# Designing an antibody against an immunity 53 family protein

The target is an immunity 53 family protein from Cytophagales: MNDQDTKNINILQWLQEWYQSQCNGDWEHQYGISINTLDNLGWDLKIDIYNTELEGLEIDYQVVEVNENDWYGFKADRYKYEAFGDPTKLETLIKKFKEIVESISISE

The starting antibody Fv, numbered sequentially along each chain: VH: EVKLVESGGDLVKPGGSLKLSCAASGFLFDILAMSWVRQTPDKRLEWVATISADGSDTYYPDSVKGRFTISRDNAKNTLYLQIDSLKSEDTAIYFCARILGIYAMDYWGQGTSVTVSS VL: DIVMTQSPATLSVTPGDRVSLSCRASQTVSDNLHWYQQKSHESPRLLIKFVTKLLSGIPSRFSGSGSGSDFTLSINSVEPEDVGVYYCQNRDDNGYTFGGGTKLEIK

The predicted pose of the binder on its target:
Amino acid sequence: MNDQDTKNINILQWLQEWYQSQCNGDWEHQYGISINTLDNLGWDLKIDIYNTELEGLEIDYQVVEVNENDWYGFKADRYKYEAFGDPTKLETLIKKFKEIVESISISE
Amino acid sequence: EVKLVESGGDLVKPGGSLKLSCAASGFLFDILAMSWVRQTPDKRLEWVATISADGSDTYYPDSVKGRFTISRDNAKNTLYLQIDSLKSEDTAIYFCARILGIYAMDYWGQGTSVTVSS
Amino acid sequence: DIVMTQSPATLSVTPGDRVSLSCRASQTVSDNLHWYQQKSHESPRLLIKFVTKLLSGIPSRFSGSGSGSDFTLSINSVEPEDVGVYYCQNRDDNGYTFGGGTKLEIK
């Protein structure tokens, strides 16, 4: 098992746990996570952050681009994290969200 | 673990200058705006400077504008405050603070003490 | 410029009491109203963001309410560790404005 296979299992499990932690009988009926493919090739990841620990997050759109076939971008406002990437970037978009969540979290 | 550690506070005479530093770790420094907030001896809190995540925009209240300069070095994860033309009313504990988006200071350092005395 | 006025200046209570701390803005503000706690010899700590939303790790005895220009921080059963100064803060186009604080003490 290589590091990439381990990361894939861990990142999906992490996202599932994050989603579960937001579920309080109310949030999950109005908000959520969507993963869509783009007509012009790629991924569109949207995660609602309103009424979560991340509410109030303001990140101007940032792009990480090596070339026209190797890119992703992300942004956030008070209400939503949104990320886009080429067809190979779904895991990267989720990993970036995890990095942001862990960066904002203040543990005792 | 988020950490903000201020340094550079000192006893200075009126008209003097100081440069405060804040070393940041445990979070993505370059995606968040940063701020300096001071606490005067009467325990009041006063915002004194904010800088955007990439350093391109700076903001100050009128009380310090022209005398205070906030800057950041994202390669070193360090925030700075240059304080010029110091006045007795600048006596305070200066806190480095992380800003949640543009709204609130969600993590504060321990502060560095500046005393302006003739 | 907006002014944030907190009352009372000092509040002396017995453990177990329910208390309310007032924050009044000089003009109507949005929900961009936040509360901080500062214990003796410590830095301020953000307790509540956007009027009502407790930060992770903050005890559920704390709650926030209000709208317009009148806001309240409530502690439904004060504990000795709650001693400190509580500040409200608004963010507007002119910057960040803190209230003068309410000192909470036991006795």
């Amino acid at each position: 098992m290589n590091d990439q296979d381990t990361k894939n299992i861990n990142i999906l499990q992490w996202l599932q746990e994050w989603y579960q932690s937001q579920c309080n009988g109310d949030w999950e009926h109005q908000y959520g996570i969507s993963i869509n493919t783009l007509d012009n090739l790629g991924w569109d990841l949207k995660i609602d952050i309103y009424n979560t620990e991340l509410e109030g997050l303001e990140i101007d759109y940032q792009v990480v681009e090596v070339n026209e076939n190797d890119w992703y971008g992300f942004k956030a406002d008070r209400y939503k994290y949104e990320a886009f990437g080429d067809p190979t970037k779904l895991e990267t978009l989720i990993k970036k969200f995890k990095e942001i969540v862990e960066s904002i979290s203040i543990s005792e | 673990e988020v950490k903000l550690v201020e340094s550079g506070g000192d006893l200075v005479k009126p008209g003097g200058s100081l440069k405060l530093s804040c070393a940041a770790s445990g979070f993505l420094f370059d995606i968040l705006a940063m701020s300096w907030v001071r606490q005067t001896p009467d325990k009041r809190l006063e915002w004194v400077a904010t800088i955007s995540a990439d350093g391109s925009d700076t903001y100050y209240p009128d009380s310090v504008k022209g005398r205070f300069t906030i800057s950041r070095d994202n390669a070193k994860n360090t925030l700075y405050l240059q304080i010029d033309s110091l006045k007795s009313e600048d006596t305070a504990i200066y806190f480095c603070a992380r800003i949640l988006g543009i709204y609130a200071m969600d993590y504060w350092g321990q502060g560095t003490s500046v005393t302006v005395s003739s | 410029d907006i002014v944030m006025t907190q009352s009372p200046a000092t509040l002396s209570v017995t453990p177990g009491d329910r208390v309310s701390l007032s924050c009044r803005a000089s003009q109507t503000v949005s929900d961009n109203l936040h509360w901080y706690q500062q214990k003796s010899h410590e830095s301020p700590r953000l307790l509540i963001k956007f009027v009502t939303k407790l930060l992770s790790g903050i005890p559920s005895r704390f709650s926030g309410s209000g709208s317009g220009s009148d806001f309240t921080l409530s502690i439904n059963s004060v504990e000795p560790e709650d001693v400190g100064v509580y500040y409200c803060q608004n963010r507007d186009d002119n910057g960040y404005t803190f209230g003068g604080g309410t000192k909470l003490e036991i006795k």

All structures and shifts in binding here are computed, and none has been confirmed by measurement.

## Step 1

May I ask whether heavy-chain Tyr103Ile weakens the hold on the target? Yes, the predicted hold is reduced, so the starting design stays.

In CDR-H3, the tyrosine lies against target Gly56 and Glu58 and hydrogen-bonds to the latter. Isoleucine, shorter and without a hydroxyl, only grazes Gly56, which probably explains the loss. Heavy-chain Tyr107 also leaves target Ile106.

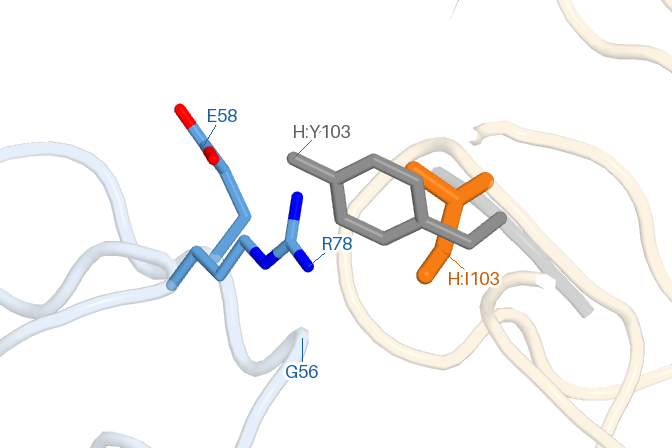
Heavy-chain Tyr103Ile beside target Gly56, Glu58 and Arg78, with the old side chain gray, the new one orange and target residues blue. Dashes in these pictures mark polar contacts in a single prediction; only those that persist from model to model count as bonds in the text.

## Step 2

Would you estimate that heavy-chain Arg98Val improves, impairs or maintains binding? It likely impairs predicted binding severely, and is dropped.

This CDR-H3 arginine rests on target Ile104 and hydrogen-bonds to the backbone of target Ser103 and Ile104, both in a helix. Valine cannot make those bonds, but the variant has no reliable pose, so the cause is uncertain.

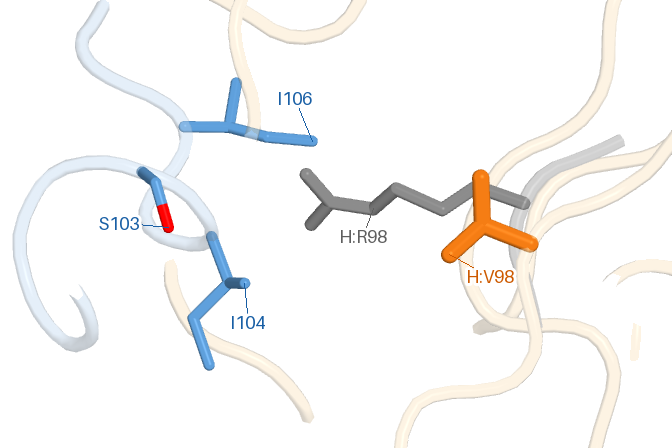
Heavy-chain Arg98Val with target Ser103, Ile104 and Ile106.

## Step 3

What does heavy-chain Leu32Phe/Leu100Met do to complex formation? Complex formation is predicted to be disfavoured, and the pair is set aside.

Both positions gain neighbours. In CDR-H1, Phe32 adds target Ser103 to the leucine's contact with Ile104. In CDR-H3, Met100 adds target Leu57 and Ile104 to Gly56. However, heavy-chain Leu28 stops packing on target Ser103, and heavy-chain Arg98 loses its bond to target Ile104. Neither change can be blamed individually.

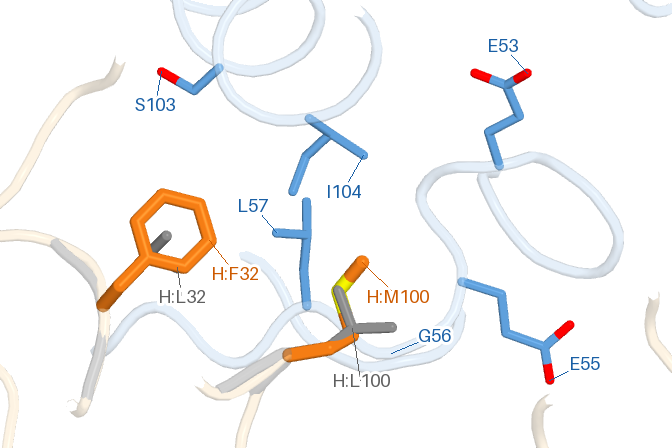
Heavy-chain Leu32Phe/Leu100Met with target Gly56, Leu57, Ser103 and Ile104.

## Step 4

Does heavy-chain Ile102Pro/Tyr107Phe favour or disfavour binding? It is predicted to favour binding, and both changes enter the best design so far.

Pro102 settles against target Glu58, which isoleucine only brushed, and may stiffen CDR-H3. Phe107 keeps the tyrosine's contact with target Ile106, a nonpolar partner with no need for a hydroxyl. Meanwhile, heavy-chain Tyr103 shifts its packing from target Glu58 to Arg78. The gain belongs to the pair.

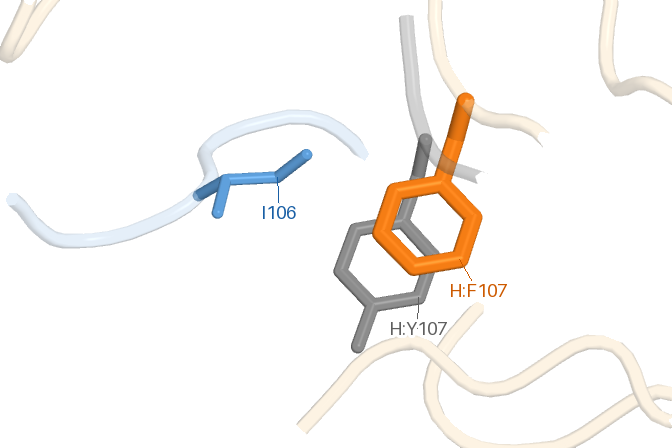
Heavy-chain Tyr107Phe with target Ile106.

## Step 5

Is it true that heavy-chain Asp106Tyr would leave binding unaffected? No, predicted binding drops sharply, so the aspartate stays.

It sits in CDR-H3, hardly meeting target Ile104 and Ile106. Aspartate here often supports an antibody's loop shape, which a bulky ring might disturb. That is conjecture, since the variant cannot be placed with confidence.

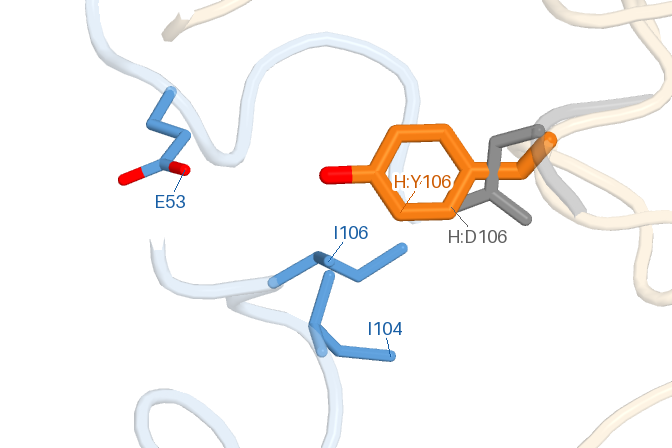
Heavy-chain Asp106Tyr, laid onto the earlier design's pose, with target Glu53, Ile104 and Ile106.

## Step 6

Does heavy-chain Arg98Leu with light-chain Ser56Thr make the binder stickier? No, it is predicted to be about equally sticky, and neither change is kept.

Leu98 gives up the arginine's target contacts, and heavy-chain Leu28 lets go of target Ser103. In return, Thr56 in CDR-L2 touches and hydrogen-bonds to target Glu53, which serine scarcely reached. Heavy-chain Leu100 trades target Gly56 for Leu57, Ile104 and a backbone bond with Glu58. These gains may offset the losses, so the arginine is not indispensable in every setting.

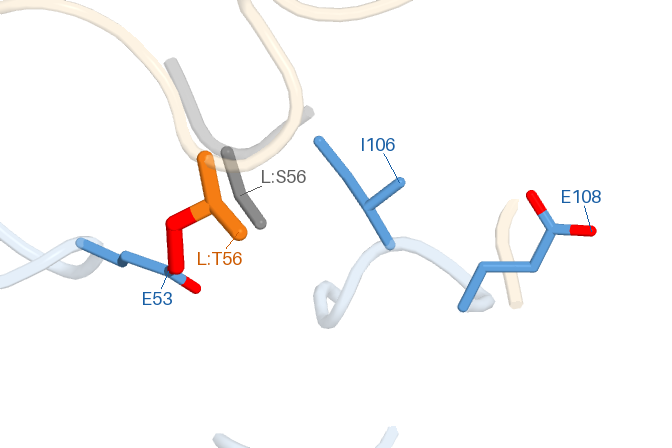
Light-chain Ser56Thr with target Glu53, Ile106 and Glu108.

## Step 7

Might I ask whether light-chain Phe50Tyr loosens the hold? Yes, the predicted hold is greatly reduced, and phenylalanine remains.

Either ring in this CDR-L2 position lies against target Glu55, Gly56 and Arg78, though with tyrosine, heavy-chain Tyr103 loses target Gly56. The added hydroxyl may crowd a snug site, but the contacts hardly explain so large a drop.

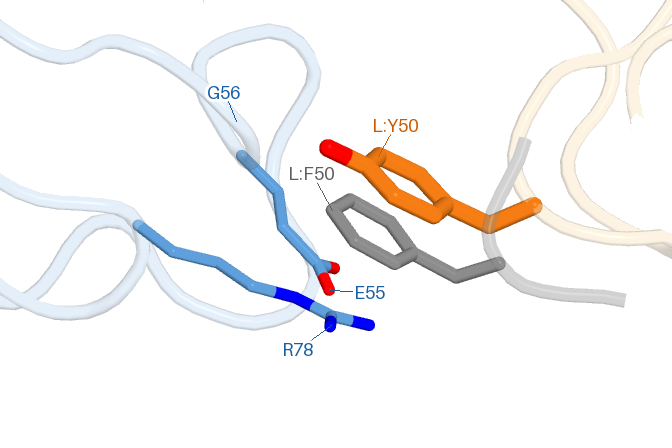
Light-chain Phe50Tyr with target Glu55, Gly56 and Arg78.

## Step 8

Would heavy-chain Leu32Phe with light-chain Ser56Lys improve, impair or maintain binding? It likely improves predicted binding, and both changes join the best design so far.

Where leucine touched only target Ile104, Phe32 spans Leu57, Ser103 and Ile104, bridging loop and helix. Lys56, like serine, only skims target Glu53, though their opposite charges may help. Heavy-chain Arg98 loses target Ile104, and heavy-chain Leu28 stops packing on target Ser103. Phe32 fared differently in step 3, so its value may depend on the surrounding changes.

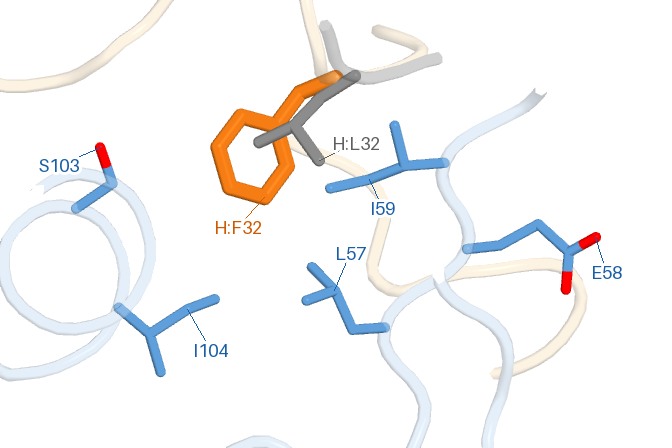
Heavy-chain Leu32Phe with target Leu57, Ile59, Ser103 and Ile104.

## Step 9

How does heavy-chain Phe27Pro/Tyr103Gly affect complex formation? It is predicted to be strongly disfavoured, and both rings are retained.

Phe27 in CDR-H1 rests on target Ser103, whereas proline merely brushes Glu99. Gly103 abandons the tyrosine's contacts with target Gly56 and Arg78. Heavy-chain Leu28 and Phe32 also lose target Ser103. New contacts with target Leu57, Glu58 and Gln62 apparently cannot compensate.

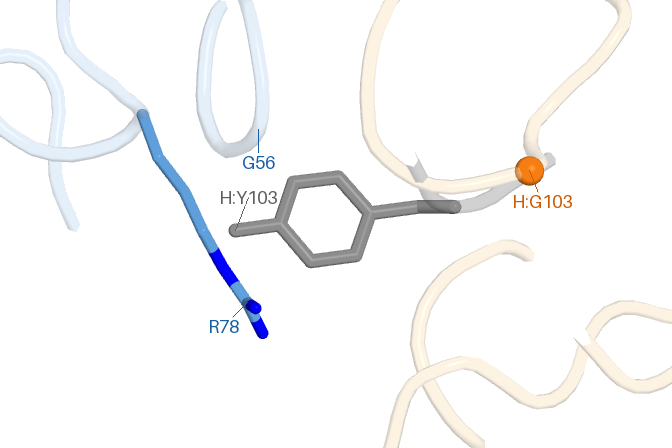
Heavy-chain Tyr103Gly with target Gly56 and Arg78.

## Step 10

Does heavy-chain Tyr103Ala favour or disfavour binding? It strongly disfavours predicted binding and is discarded.

Alanine makes no lasting contact where the ring covered target Gly56 and Arg78, and target Leu57 passes from heavy-chain Phe32 to Leu100. Together with isoleucine and glycine, this suggests the position needs a large, flat side chain.

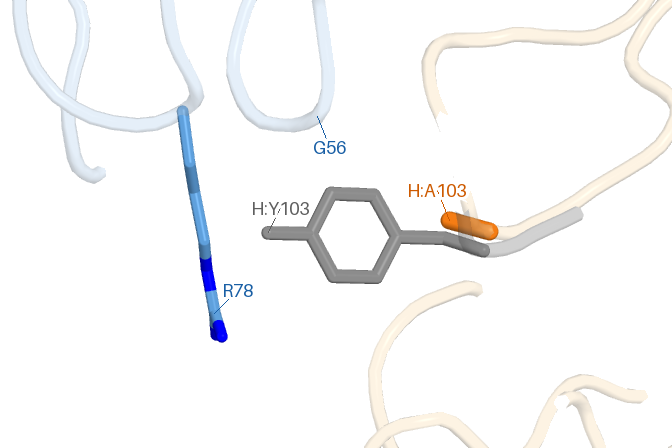
Heavy-chain Tyr103Ala with target Gly56 and Arg78.

## Step 11

Would heavy-chain Asp30Trp with light-chain Lys53Leu leave binding unaffected? No, predicted binding falls steeply, so neither is adopted.

In CDR-H1, Trp30 lies on target Gln62 and Phe74, where aspartate only grazed Gln62. In CDR-L2, Leu53 still touches target Glu55 and removes a positive charge near Arg78, but forfeits lysine's salt bridge to Glu55 and hydrogen bond to Asn51. Heavy-chain Leu28 also loses target Ile100. The missing polar bonds are a plausible cause, though the tryptophan may contribute.

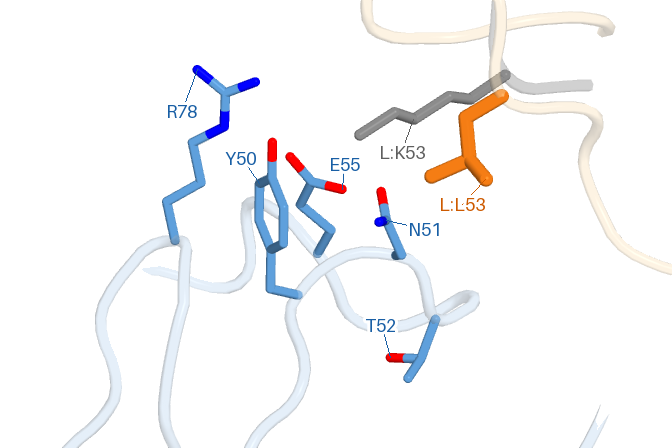
Light-chain Lys53Leu with target Asn51, Glu55 and Arg78.

## Step 12

Does heavy-chain Ala104Phe make the binder stickier? Yes, it is predicted to be stickier, and this becomes the best design so far.

The CDR-H3 alanine has no stable target contact, and phenylalanine only skims target Glu55 and Gly56. Heavy-chain Leu100 gains target Ile104, while heavy-chain Leu28 loses target Ile100. With so little direct contact, the ring may work by bracing its own loop.

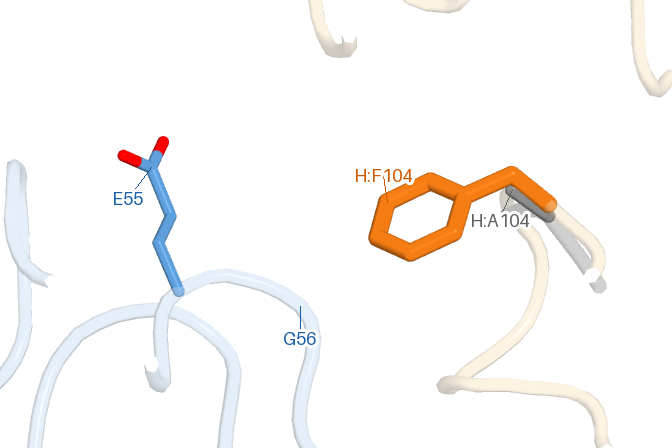
Heavy-chain Ala104Phe with target Glu55 and Gly56.

## Step 13

May I ask whether light-chain Asp31Ser/Lys53Arg reduces the hold? Yes, the predicted hold is much weaker, and the pair is dropped.

Asp31 in CDR-L1 forms a salt bridge with target Arg78, which neutral serine hardly reaches. Arg53 preserves lysine's bonds to target Asn51 and Glu55, although it no longer packs on Glu55. The broken bridge looks the likelier cause, but this step cannot separate the two.

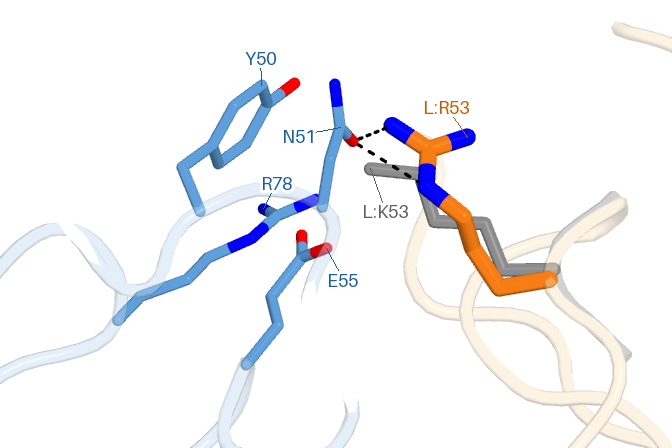
Light-chain Lys53Arg with target Asn51, Glu55 and Arg78.

## Step 14

Would you expect heavy-chain Pro102Thr to improve, impair or maintain binding? It likely impairs predicted binding, so proline stays.

In this design, both residues only brush target Glu58, so contacts do not explain the difference. Proline's restricted backbone may hold CDR-H3 in a useful shape, which would also fit step 4.

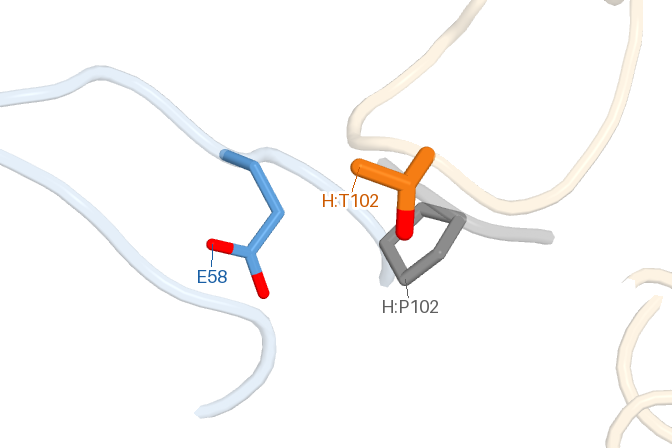
Heavy-chain Pro102Thr with target Glu58.

## Step 15

What does heavy-chain Leu28Phe/Gly101Arg do to complex formation? It is predicted to be heavily disfavoured, and neither change is carried forward.

Leu28 in CDR-H1 touches target Glu99 and hydrogen-bonds through its backbone to Ser103. Gly101 in CDR-H3 pairs backbone to backbone with target Gly56, a close approach that may leave no room for arginine. The variant has no trustworthy pose, so either change could be responsible.

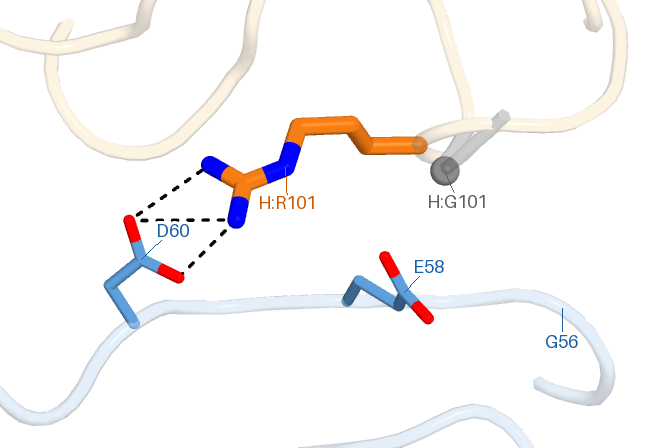
Heavy-chain Gly101Arg with target Gly56, Glu58 and Asp60.

## Step 16

Does light-chain Asp31Met favour or disfavour binding? It is predicted to disfavour binding strongly, and aspartate is kept.

Uncharged methionine loses the salt bridge to target Arg78 and finds no steady contact in its place. This lone change supports the reading of step 13: a negative charge here seems to matter.

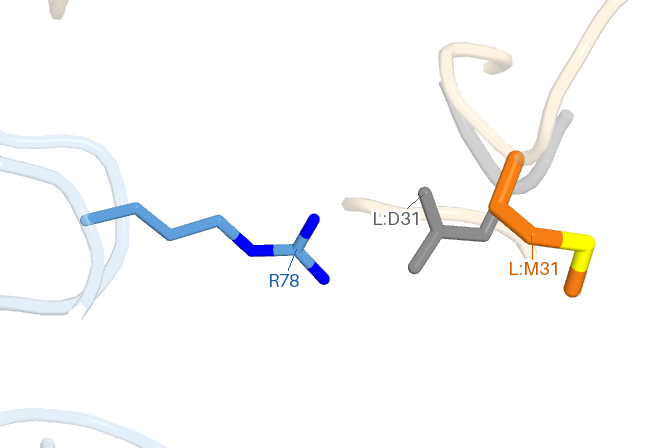
Light-chain Asp31Met with target Arg78.

## The final design and what the target wants

The overall best comes from step 12 and carries heavy-chain Leu32Phe/Ile102Pro/Ala104Phe/Tyr107Phe and light-chain Ser56Lys. It is predicted to bind far better than the start, with a confidently modelled interface.

Its sequence: VH: EVKLVESGGDLVKPGGSLKLSCAASGFLFDIFAMSWVRQTPDKRLEWVATISADGSDTYYPDSVKGRFTISRDNAKNTLYLQIDSLKSEDTAIYFCARILGPYFMDFWGQGTSVTVSS VL: DIVMTQSPATLSVTPGDRVSLSCRASQTVSDNLHWYQQKSHESPRLLIKFVTKLLKGIPSRFSGSGSGSDFTLSINSVEPEDVGVYYCQNRDDNGYTFGGGTKLEIK

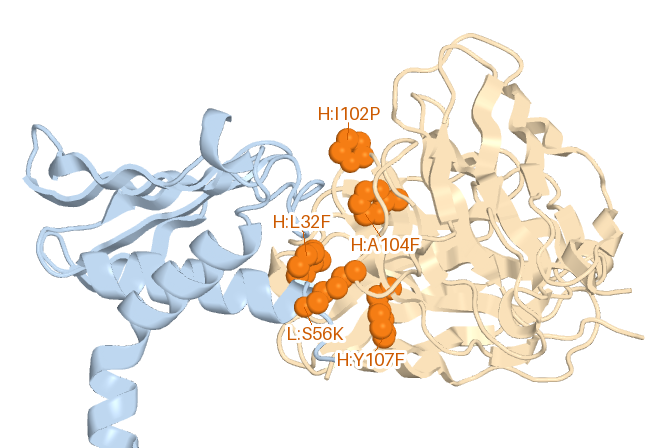
The whole final complex, with the target pale blue, the binder pale orange and side chains that differ from the start as orange spheres.

Around target Glu55, Gly56 and Arg78, the predictions favour flat rings at heavy-chain Tyr103 and light-chain Phe50, with a negative charge at light-chain Asp31 facing the arginine. Heavy-chain Gly101 supplies a backbone bond to target Gly56. Along the same acidic target loop, the preferred design uses light-chain lysines: framework Lys49 bonds to the backbone of Thr52, Glu53 and Glu55, Lys53 engages Asn51 and Glu55, and Lys56 now rests on Glu53.

At the target helix bearing Glu99, Ser103 and Ile104, the predictions favour nonpolar cover from heavy-chain Phe27, Leu28, Phe32 and Leu100, with heavy-chain Arg98 bonding to the backbone of target Ser103. They also favour heavy-chain Pro102 and Phe104, perhaps for loop shape.

They argue against shrinking heavy-chain Tyr103, neutralising light-chain Asp31 or adding a hydroxyl to light-chain Phe50. Less certainly, they discourage valine at heavy-chain 98, bulk at heavy-chain 101 or 106, and a nonpolar residue at light-chain 53. Extra contacts are no guarantee of better predicted binding when existing bonds are lost along the way.